Researcher: The binder covers a surface of helices and a neighboring strand edge on a TumE family toxin-antitoxin protein from Gammaproteobacteria.

The target sequence is: MNPDQGMENLLEMNGWIIQQERGYWVRLEAWRVEPSEHIPHGIRYNLTLHDHHNQRLMGFDNAHVPKAGRKRGYKGRIVEYDHQHTDMNCKGEPYCFESPAQLIEDFWTAVDDCLKKHGVIG

The starting 90-residue minibinder is: MELSKEEKRNQIISKAVQIIKAAMEKEGEIPPSSFSLLKYAFTAIDFIKKQLKKLGLKDITLEEVIEEVMKENGVTIEITKDKKKKKKKQ

Computed backbone of the complex, before any changes:
């Protein structure tokens, strides 16, 4: 058996809050649920980026399944929270979950893109 | 020779830094941004966990090692755990 090492790693990070310089921070939440038609991989997650005012700038989650998409196998959503600006990066685009490792890579890539748009990093 | 806890910890950190550098080279990204470096630090999580267990380092946390690995790459972060919030919504 090749257990999802990415799965166990993602679950290990559950509850982590990662703070960096300049007051931006990330929250990682992930927990195992019973696999279902909607969540065949059995992972619920909520991964978010926040600014130094604790405003959520963006996030990846599958805890909020659109009512229309429940029956259509919706697998996740990139969600940005308005921080009084319209320059947030994701507007609820569907996210196709491939693996826990890919989710982590995609999340950090999106964090990097968001911080670049806000001029926090080059 | 028998290594101290601190020497074992430093060996884990050094090897994890090497794993991270190899991952960056594989993707062609050589000086990552501060958060991009975290992307690669998480690829070393399985190695760090296995080494902590293999070397019997029960009082050294995964978070602590990652913080040191990031520091070795010039990035200061702080990892804390907040287990009480979003978990109760399930």
């Amino acid at each position: 058996m090749n257990p999802d090492q990415g799965m166990e790693n993602l679950l290990e990070m559950n509850g982590w809050i990662i703070q960096q310089e300049r007051g931006y921070w990330v929250r990682l939440e992930a927990w195992r649920v019973e696999p279902s038609e909607h969540i065949p991989h059995g992972i619920r997650y909520n991964l978010t980026l926040h600014d130094h005012h604790n405003q959520r700038l963006m996030g990846f989650d599958n805890a909020h399944v659109p009512k229309a998409g429940r029956k259509r196998g919706y697998k996740g959503r990139i969600v940005e929270y308005d921080h009084q600006h319209t320059d947030m990066n994701c507007k609820g685009e569907p996210y196709c979950f491939e693996s826990p490792a890919q989710l982590i890579e995609d999340f950090w890539t999106a964090v990097d893109d968001c911080l670049k748009k806000h001029g926090v990093i080059g | 020779m028998e290594l101290s806890k601190e020497e074992k910890r430093n060996q884990i950190i050094s090897k994890a830094v090497q794993i991270i550098k190899a991952a960056m080279e594989k993707e062609g990204e050589i000086p990552p941004s501060s958060f991009s470096l975290l992307k690669y630090a998480f690829t070393a999580i399985d190695f760090i966990k296995k080494q902590l267990k293999k070397l019997g380092l029960k009082d050294i946390t995964l978070e602590e090692v990652i913080e040191e690995v990031m520091k070795e790459n010039g990035v200061t972060i702080e990892i804390t755990k907040d287990k009480k919030k979003k978990k109760k919504k399930q």

How do they meet?

Modeller: The binder's second helix lies against the target's Met13, Ile104 and Trp108, its third helix covers target Trp16, and a short binder strand pairs with the target's edge strand. All structures and binding effects here are predictions, not experimental findings.

Researcher: What happens with aspartate in place of the binder's Glu27 and glutamate in place of Met70?

Modeller: The mutant ranks higher and becomes the running best, so both swaps carry forward. Glu27, in the first helix, lies near the target's Glu105, and the shorter aspartate may ease that repulsion. Position 70, in the third helix, makes no lasting contact either way. The binder also repositions, with its Ser34 gaining a hydrogen bond to target Gln20, so neither swap can take sole credit.

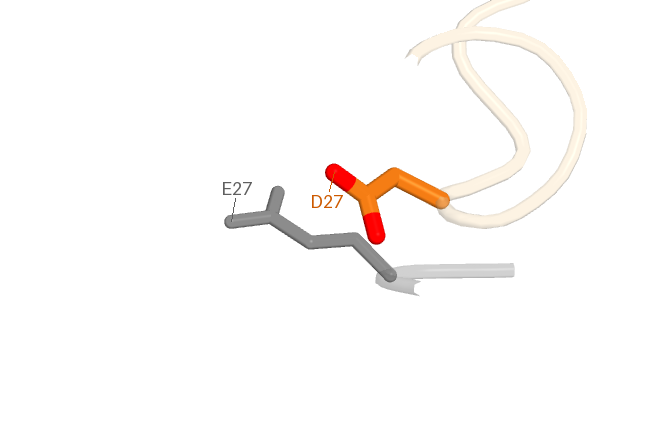
Aspartate in place of Glu27, with the old binder overlaid on the new pose; old side chains are gray, new ones orange and target residues blue, though none is near enough to appear here. Each close-up shows one of several predicted models, with close polar atoms joined by dashes; the text counts only contacts that most of the models share.

Researcher: And arginine in place of Thr43, with serine in place of Leu62?

Modeller: That ranks lower than the running best. Arg43, in the second helix, gains a salt bridge to target Glu105. Ser62, in the third, hydrogen bonds to target Glu12 and still touches Trp16, but gives up leucine's contacts with Asn9 and Met13. The whole binder moves too, leaving the cause uncertain.

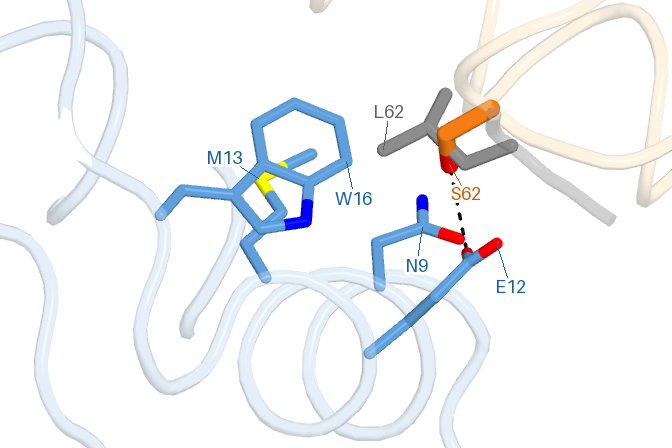
Serine in place of Leu62, with target Asn9, Glu12, Met13 and Trp16.

Researcher: How about tyrosine in place of Phe42 and leucine in place of Ile79?

Modeller: The pair is computed to be unfavorable. Tyr42, in the second helix, keeps phenylalanine's contacts with target Asn9, Met13 and Ile104 and adds Ala101, but its hydroxyl may suit this largely greasy site poorly. On the binder's strand, Leu79 retains target Trp16 but loses Ile18, and leucine generally favors strands less than isoleucine does.

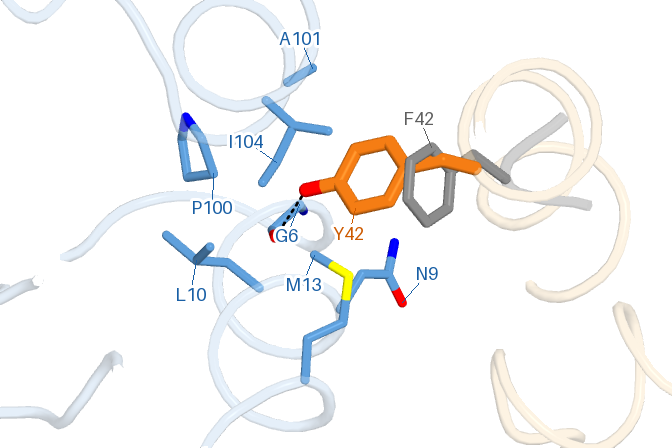
Tyrosine in place of Phe42, with target residues including Asn9, Met13, Ala101 and Ile104.

Researcher: What of tryptophan in place of Leu38 and tyrosine in place of Ile45, both in the second helix?

Modeller: They are expected to reduce affinity. Trp38 reaches beyond target Trp108 to Met13, Trp16 and Ile18. Tyr45 leaves target Gln5 for Asn9 and a hydrogen bond to Glu12. The binder's Lys49, however, loses its salt bridge to target Glu8, so the larger rings may gain contacts at their neighbors' expense.

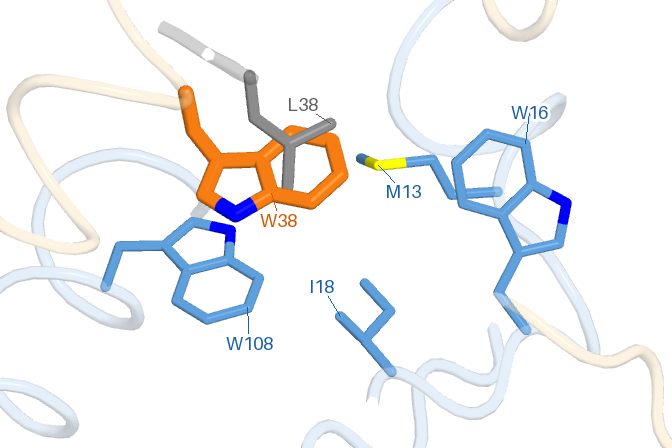
Tryptophan in place of Leu38, with target Met13, Trp16, Ile18 and Trp108.

Researcher: Farther along that helix, what about glutamate in place of Asp46 and serine in place of Lys50?

Modeller: The mutant ranks about level, and the running best stays. Glu46 keeps target Gln5, touches Met1 and Asn2, and hydrogen bonds to the Asn2 backbone. Chain ends are often mobile, which may make those additions worth little. Neither residue at position 50 holds a contact.

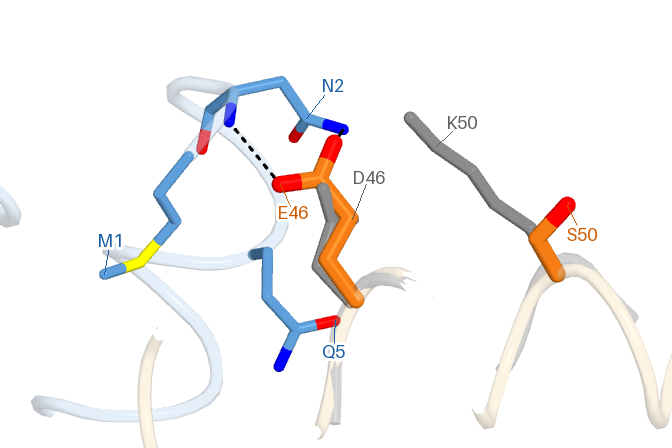
Glutamate in place of Asp46 and serine in place of Lys50, with target Met1, Asn2 and Gln5.

Researcher: Proline in place of Ser34, with leucine in place of Phe42?

Modeller: This mutant ranks lower. At the start of the second helix, proline lacks the hydroxyl for serine's hydrogen bond to target Gln20. Leu42 keeps target Asn9 but loses Met13 and Ile104. Either loss could account for the result.

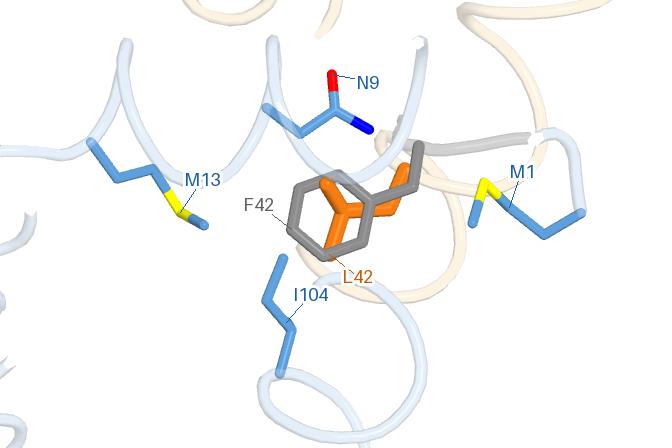
Leucine in place of Phe42, with target Met1, Asn9, Met13 and Ile104.

Researcher: What does glutamate in place of Ile45 do, alongside arginine in place of Lys87?

Modeller: The combination is computed to be unfavorable. Where isoleucine rests against target Gln5, Glu45 hydrogen bonds to Gln5 and Asn9, but it also brings negative charge near Glu12, which may outweigh those bonds. Binder Lys49 loses its salt bridge to target Glu8. Position 87, in the tail, stays unengaged.

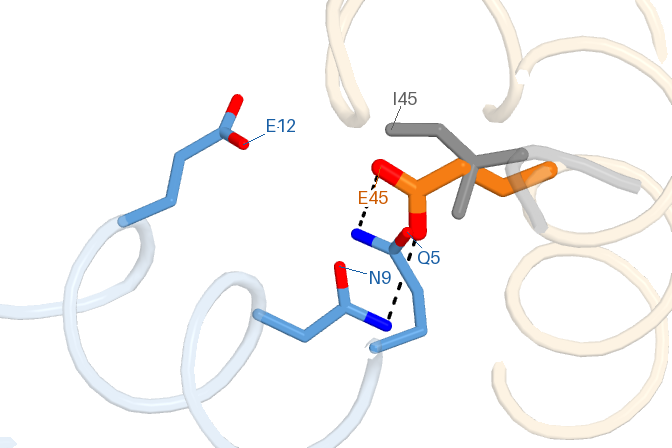
Glutamate in place of Ile45, with target Gln5, Asn9 and Glu12.

Researcher: And two loop swaps, alanine in place of Thr61 and valine in place of Ile77?

Modeller: They rank far lower. Before and after, position 61 only grazes target Glu12, and position 77 only grazes Ile18. Elsewhere the binder loses its Ser34 hydrogen bond and the contacts of Ile45 and Asp46 with target Gln5. The local contacts don't explain so large a drop; these residues may support the binder's own fold.

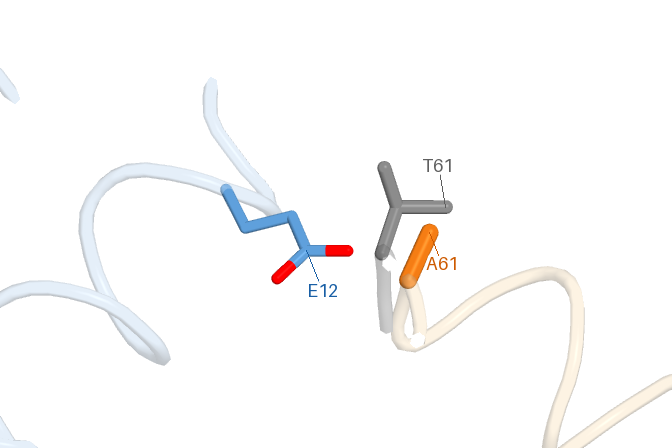
Alanine in place of Thr61, with target Glu12.

Researcher: How do tyrosine in place of Phe35 and arginine in place of Ile45 fare?

Modeller: Together they are expected to reduce affinity. Tyr35, early in the second helix, adds target Ile104 and Glu105 to its Trp108 contact. Arg45 trades target Gln5 for salt bridges to Glu8 and Glu12 and a hydrogen bond to Asn9. But binder Lys49 loses Glu8, and Leu62 loses target Asn9 and Met13, so arginine may be displacing existing interactions.

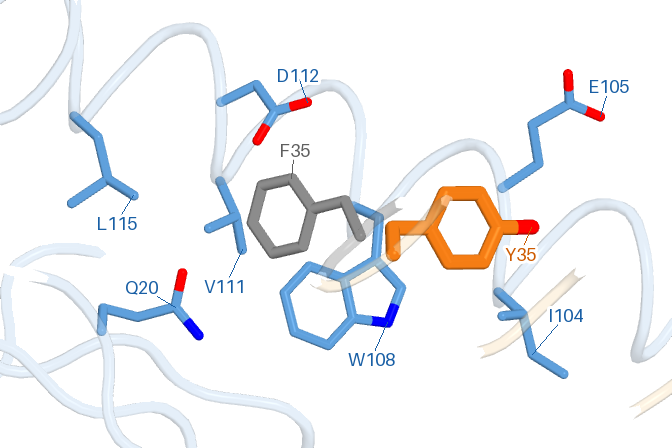
Tyrosine in place of Phe35, with target residues including Ile104, Glu105 and Trp108.

Researcher: What about histidine in place of Lys50 and methionine in place of Leu62?

Modeller: The mutant ranks lower. Position 50 remains unengaged. Met62 keeps target Met13, Trp16 and a backbone hydrogen bond to Glu12, but no longer nestles against Asn9 and Glu12. Binder contacts with target Gln5 and Glu8 also disappear, suggesting a poorer fit along that helix.

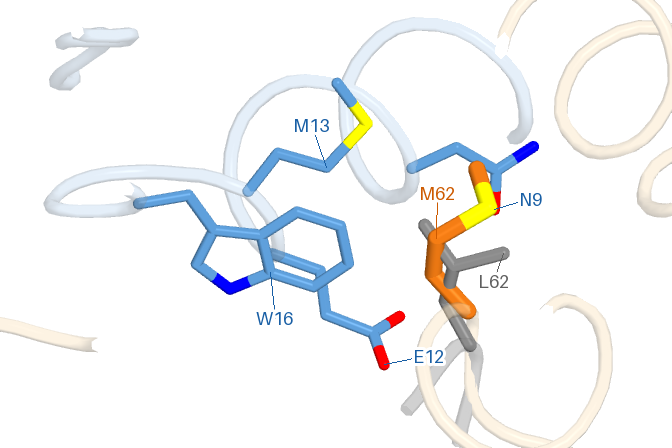
Methionine in place of Leu62, with target Asn9, Glu12, Met13 and Trp16.

Researcher: And glutamate in place of Asp46, now with arginine in place of Lys50?

Modeller: The result is computed to be essentially neutral, and neither swap is kept. Glu46 touches target Gln5 as aspartate does, while Arg50, like lysine, finds no partner. Both swaps preserve charge, which fits the lack of change.

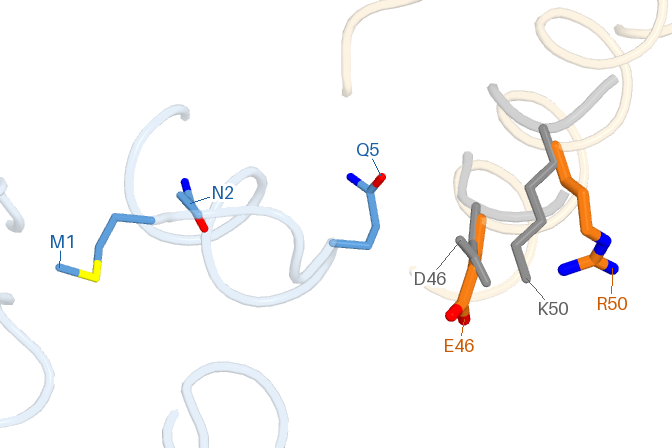
Glutamate in place of Asp46 and arginine in place of Lys50, with target Met1, Asn2 and Gln5.

Researcher: Aspartate in place of Ser34, with alanine in place of Phe35?

Modeller: That is computed to be unfavorable. Asp34 preserves the hydrogen bond to target Gln20 and also touches Trp108. Ala35 still meets Trp108, though a methyl group offers much less surface than a ring. That may matter, as may the binder's lost contacts from Ile45 to target Gln5 and from Lys49 to Glu8.

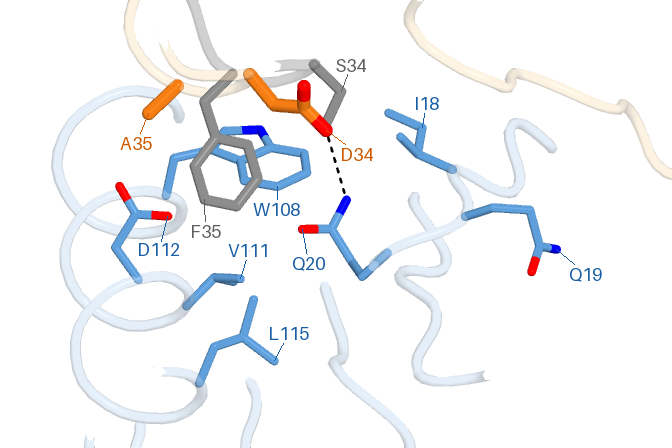
Alanine in place of Phe35 and aspartate in place of Ser34, with target residues including Gln20 and Trp108.

Researcher: What happens with isoleucine in place of Phe42 and phenylalanine in place of Asp46?

Modeller: The swaps are expected to reduce affinity sharply. Ile42 keeps target Met13 but exchanges Asn9 and Ile104 for Trp16 and Trp108. Phe46 moves from target Gln5 to Asn9, setting a nonpolar ring against a polar amide. Position 42 may fit less well, position 46 may need its polarity, or both.

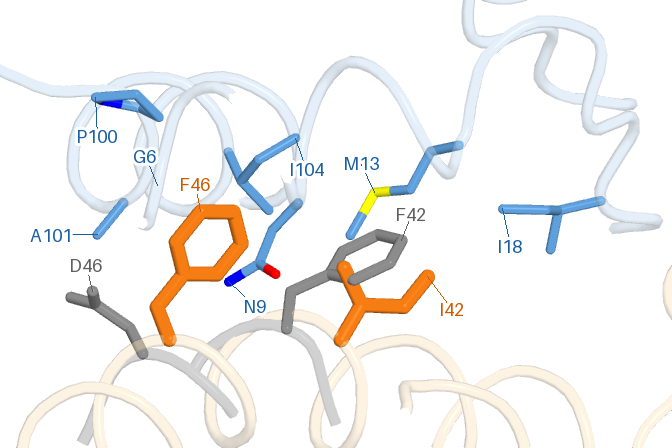
Isoleucine in place of Phe42 and phenylalanine in place of Asp46, with the old binder overlaid on the new pose and target residues including Asn9, Met13 and Ile104.

Researcher: How about proline in place of Phe35, with serine in place of Leu62?

Modeller: This mutant ranks higher and becomes the running best, carrying both swaps forward. Pro35 leaves target Trp108 for Val111, Asp112, Leu115 and Ile121. Proline is well suited to a helix's first turn, and its compact ring may fit this mostly nonpolar patch. Ser62 gives up target Asn9 and Met13, but hydrogen bonds to Glu12 and stays against Trp16. The binder settles differently, with its Ser33 bonding to target Asp112. Since Ser62 also appears in a lower-ranking mutant, proline is the likelier contributor, though neither swap is seen alone.

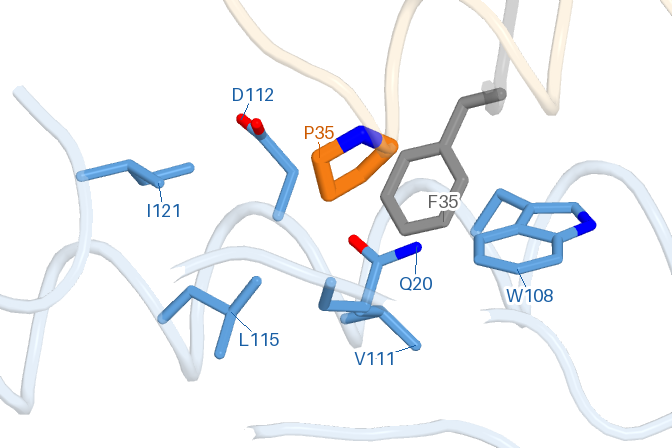
Proline in place of Phe35, with target residues including Val111, Asp112, Leu115 and Ile121.

Researcher: From there, what of tyrosine in place of Lys39 and glutamine in place of Asp46?

Modeller: They rank far lower. In the second helix, Tyr39 still lies against target Glu105 and Trp108, but lacks lysine's hydrogen bond to Thr109 and its positive charge. Gln46 loses aspartate's hydrogen bond to target Asn9. Binder Lys49 and Lys53 also lose their bonds to target Asn9 and Gln5, so a polar network appears to unravel.

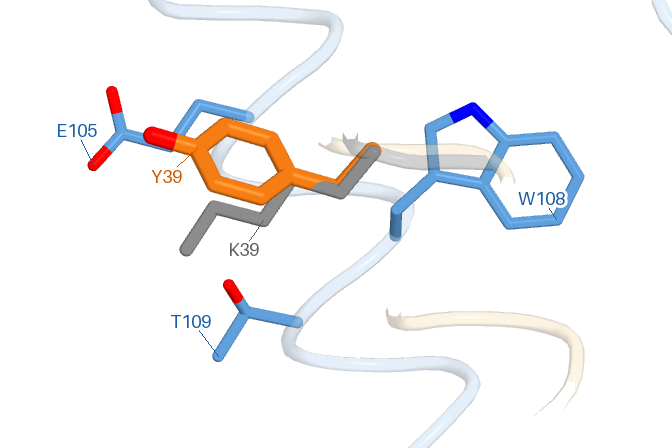
Tyrosine in place of Lys39, with target Glu105, Trp108 and Thr109.

Researcher: And asparagine in place of Ser33, with alanine in place of Ser36?

Modeller: Predicted affinity is about unchanged, so the running best stands. Just before the second helix, Asn33 trades the bond to target Asp112 for contact with Gln19 and a backbone hydrogen bond to Gln20. Ala36 gives up only a glancing contact with Asp112. Binder Ser34 and Asp46 lose their hydrogen bonds, and gains and losses may roughly cancel.

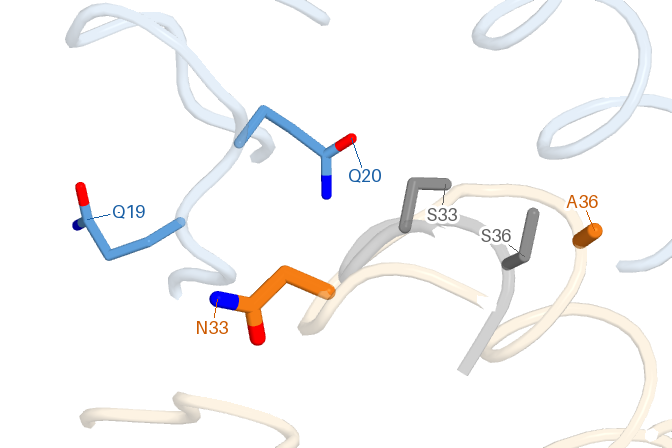
Asparagine in place of Ser33 and alanine in place of Ser36, with the old binder overlaid on the new pose and target Gln19 and Gln20.

Researcher: What about isoleucine in place of Glu78 and asparagine in place of Lys88?

Modeller: The mutant ranks much the same and is not kept. Position 78, just before the binder's strand, still touches target Gln19 and pairs with it through the backbone, which either side chain allows. Asn88 loses the tail's salt bridge to target Glu29, suggesting that bridge adds little.

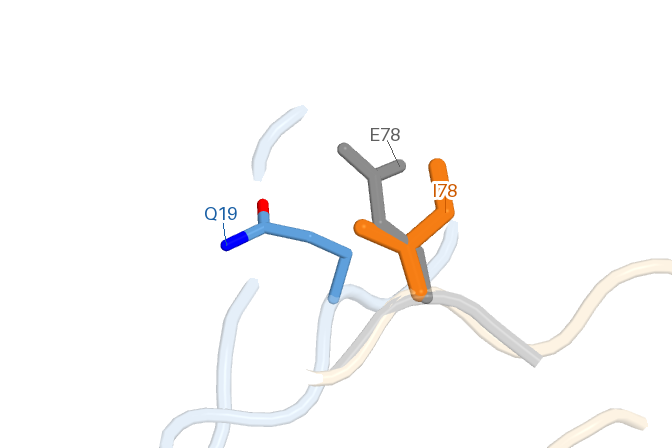
Isoleucine in place of Glu78, with target Gln19.

Researcher: Which design is best overall?

Modeller: The one carrying Asp27, Pro35, Ser62 and Glu70. It ranks far higher than the start, and its interface is predicted with confidence.

Its sequence is: MELSKEEKRNQIISKAVQIIKAAMEKDGEIPPSSPSLLKYAFTAIDFIKKQLKKLGLKDITSEEVIEEVEKENGVTIEITKDKKKKKKKQ

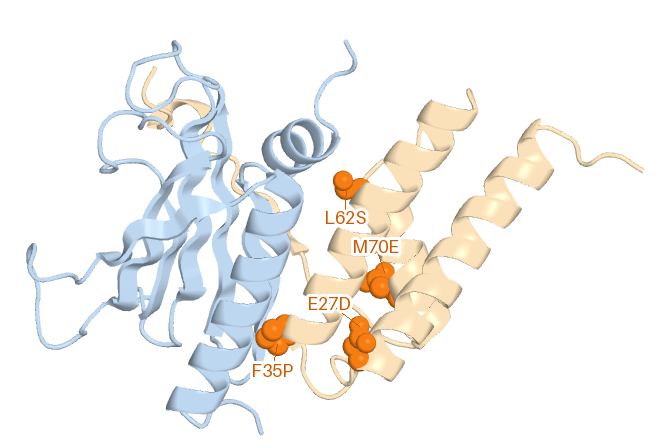
The final complex, with the target pale blue, the binder pale orange and side chains that differ from the start as orange spheres.

Researcher: So what does this target want from a binder?

Modeller: The predictions favor a nonpolar center, with binder Phe42 against target Met13, Trp16, Leu28, Ile104 and Trp108, flanked by Leu38 and Ile45. They favor proline at 35, against target Val111 and Leu115, paired with a small polar serine at 62 near Glu12. Binder Ile66 and Ile79 cover target Trp16, while the backbone at 78, 80 and 82 pairs with the target's edge strand.

Around the rim, they favor polar partners: binder Lys39 for target Thr109, Asp46 for Asn9, and Lys49 and Lys53 for the acidic Glu12 and Glu8. They lean against replacing Phe42, adding bulk at 38, putting a ring or charge at 45, removing the acid at 46, trimming Thr61 and Ile77, and crowding target acids with negative charge. Because the swaps come in pairs, each single-position preference remains an inference.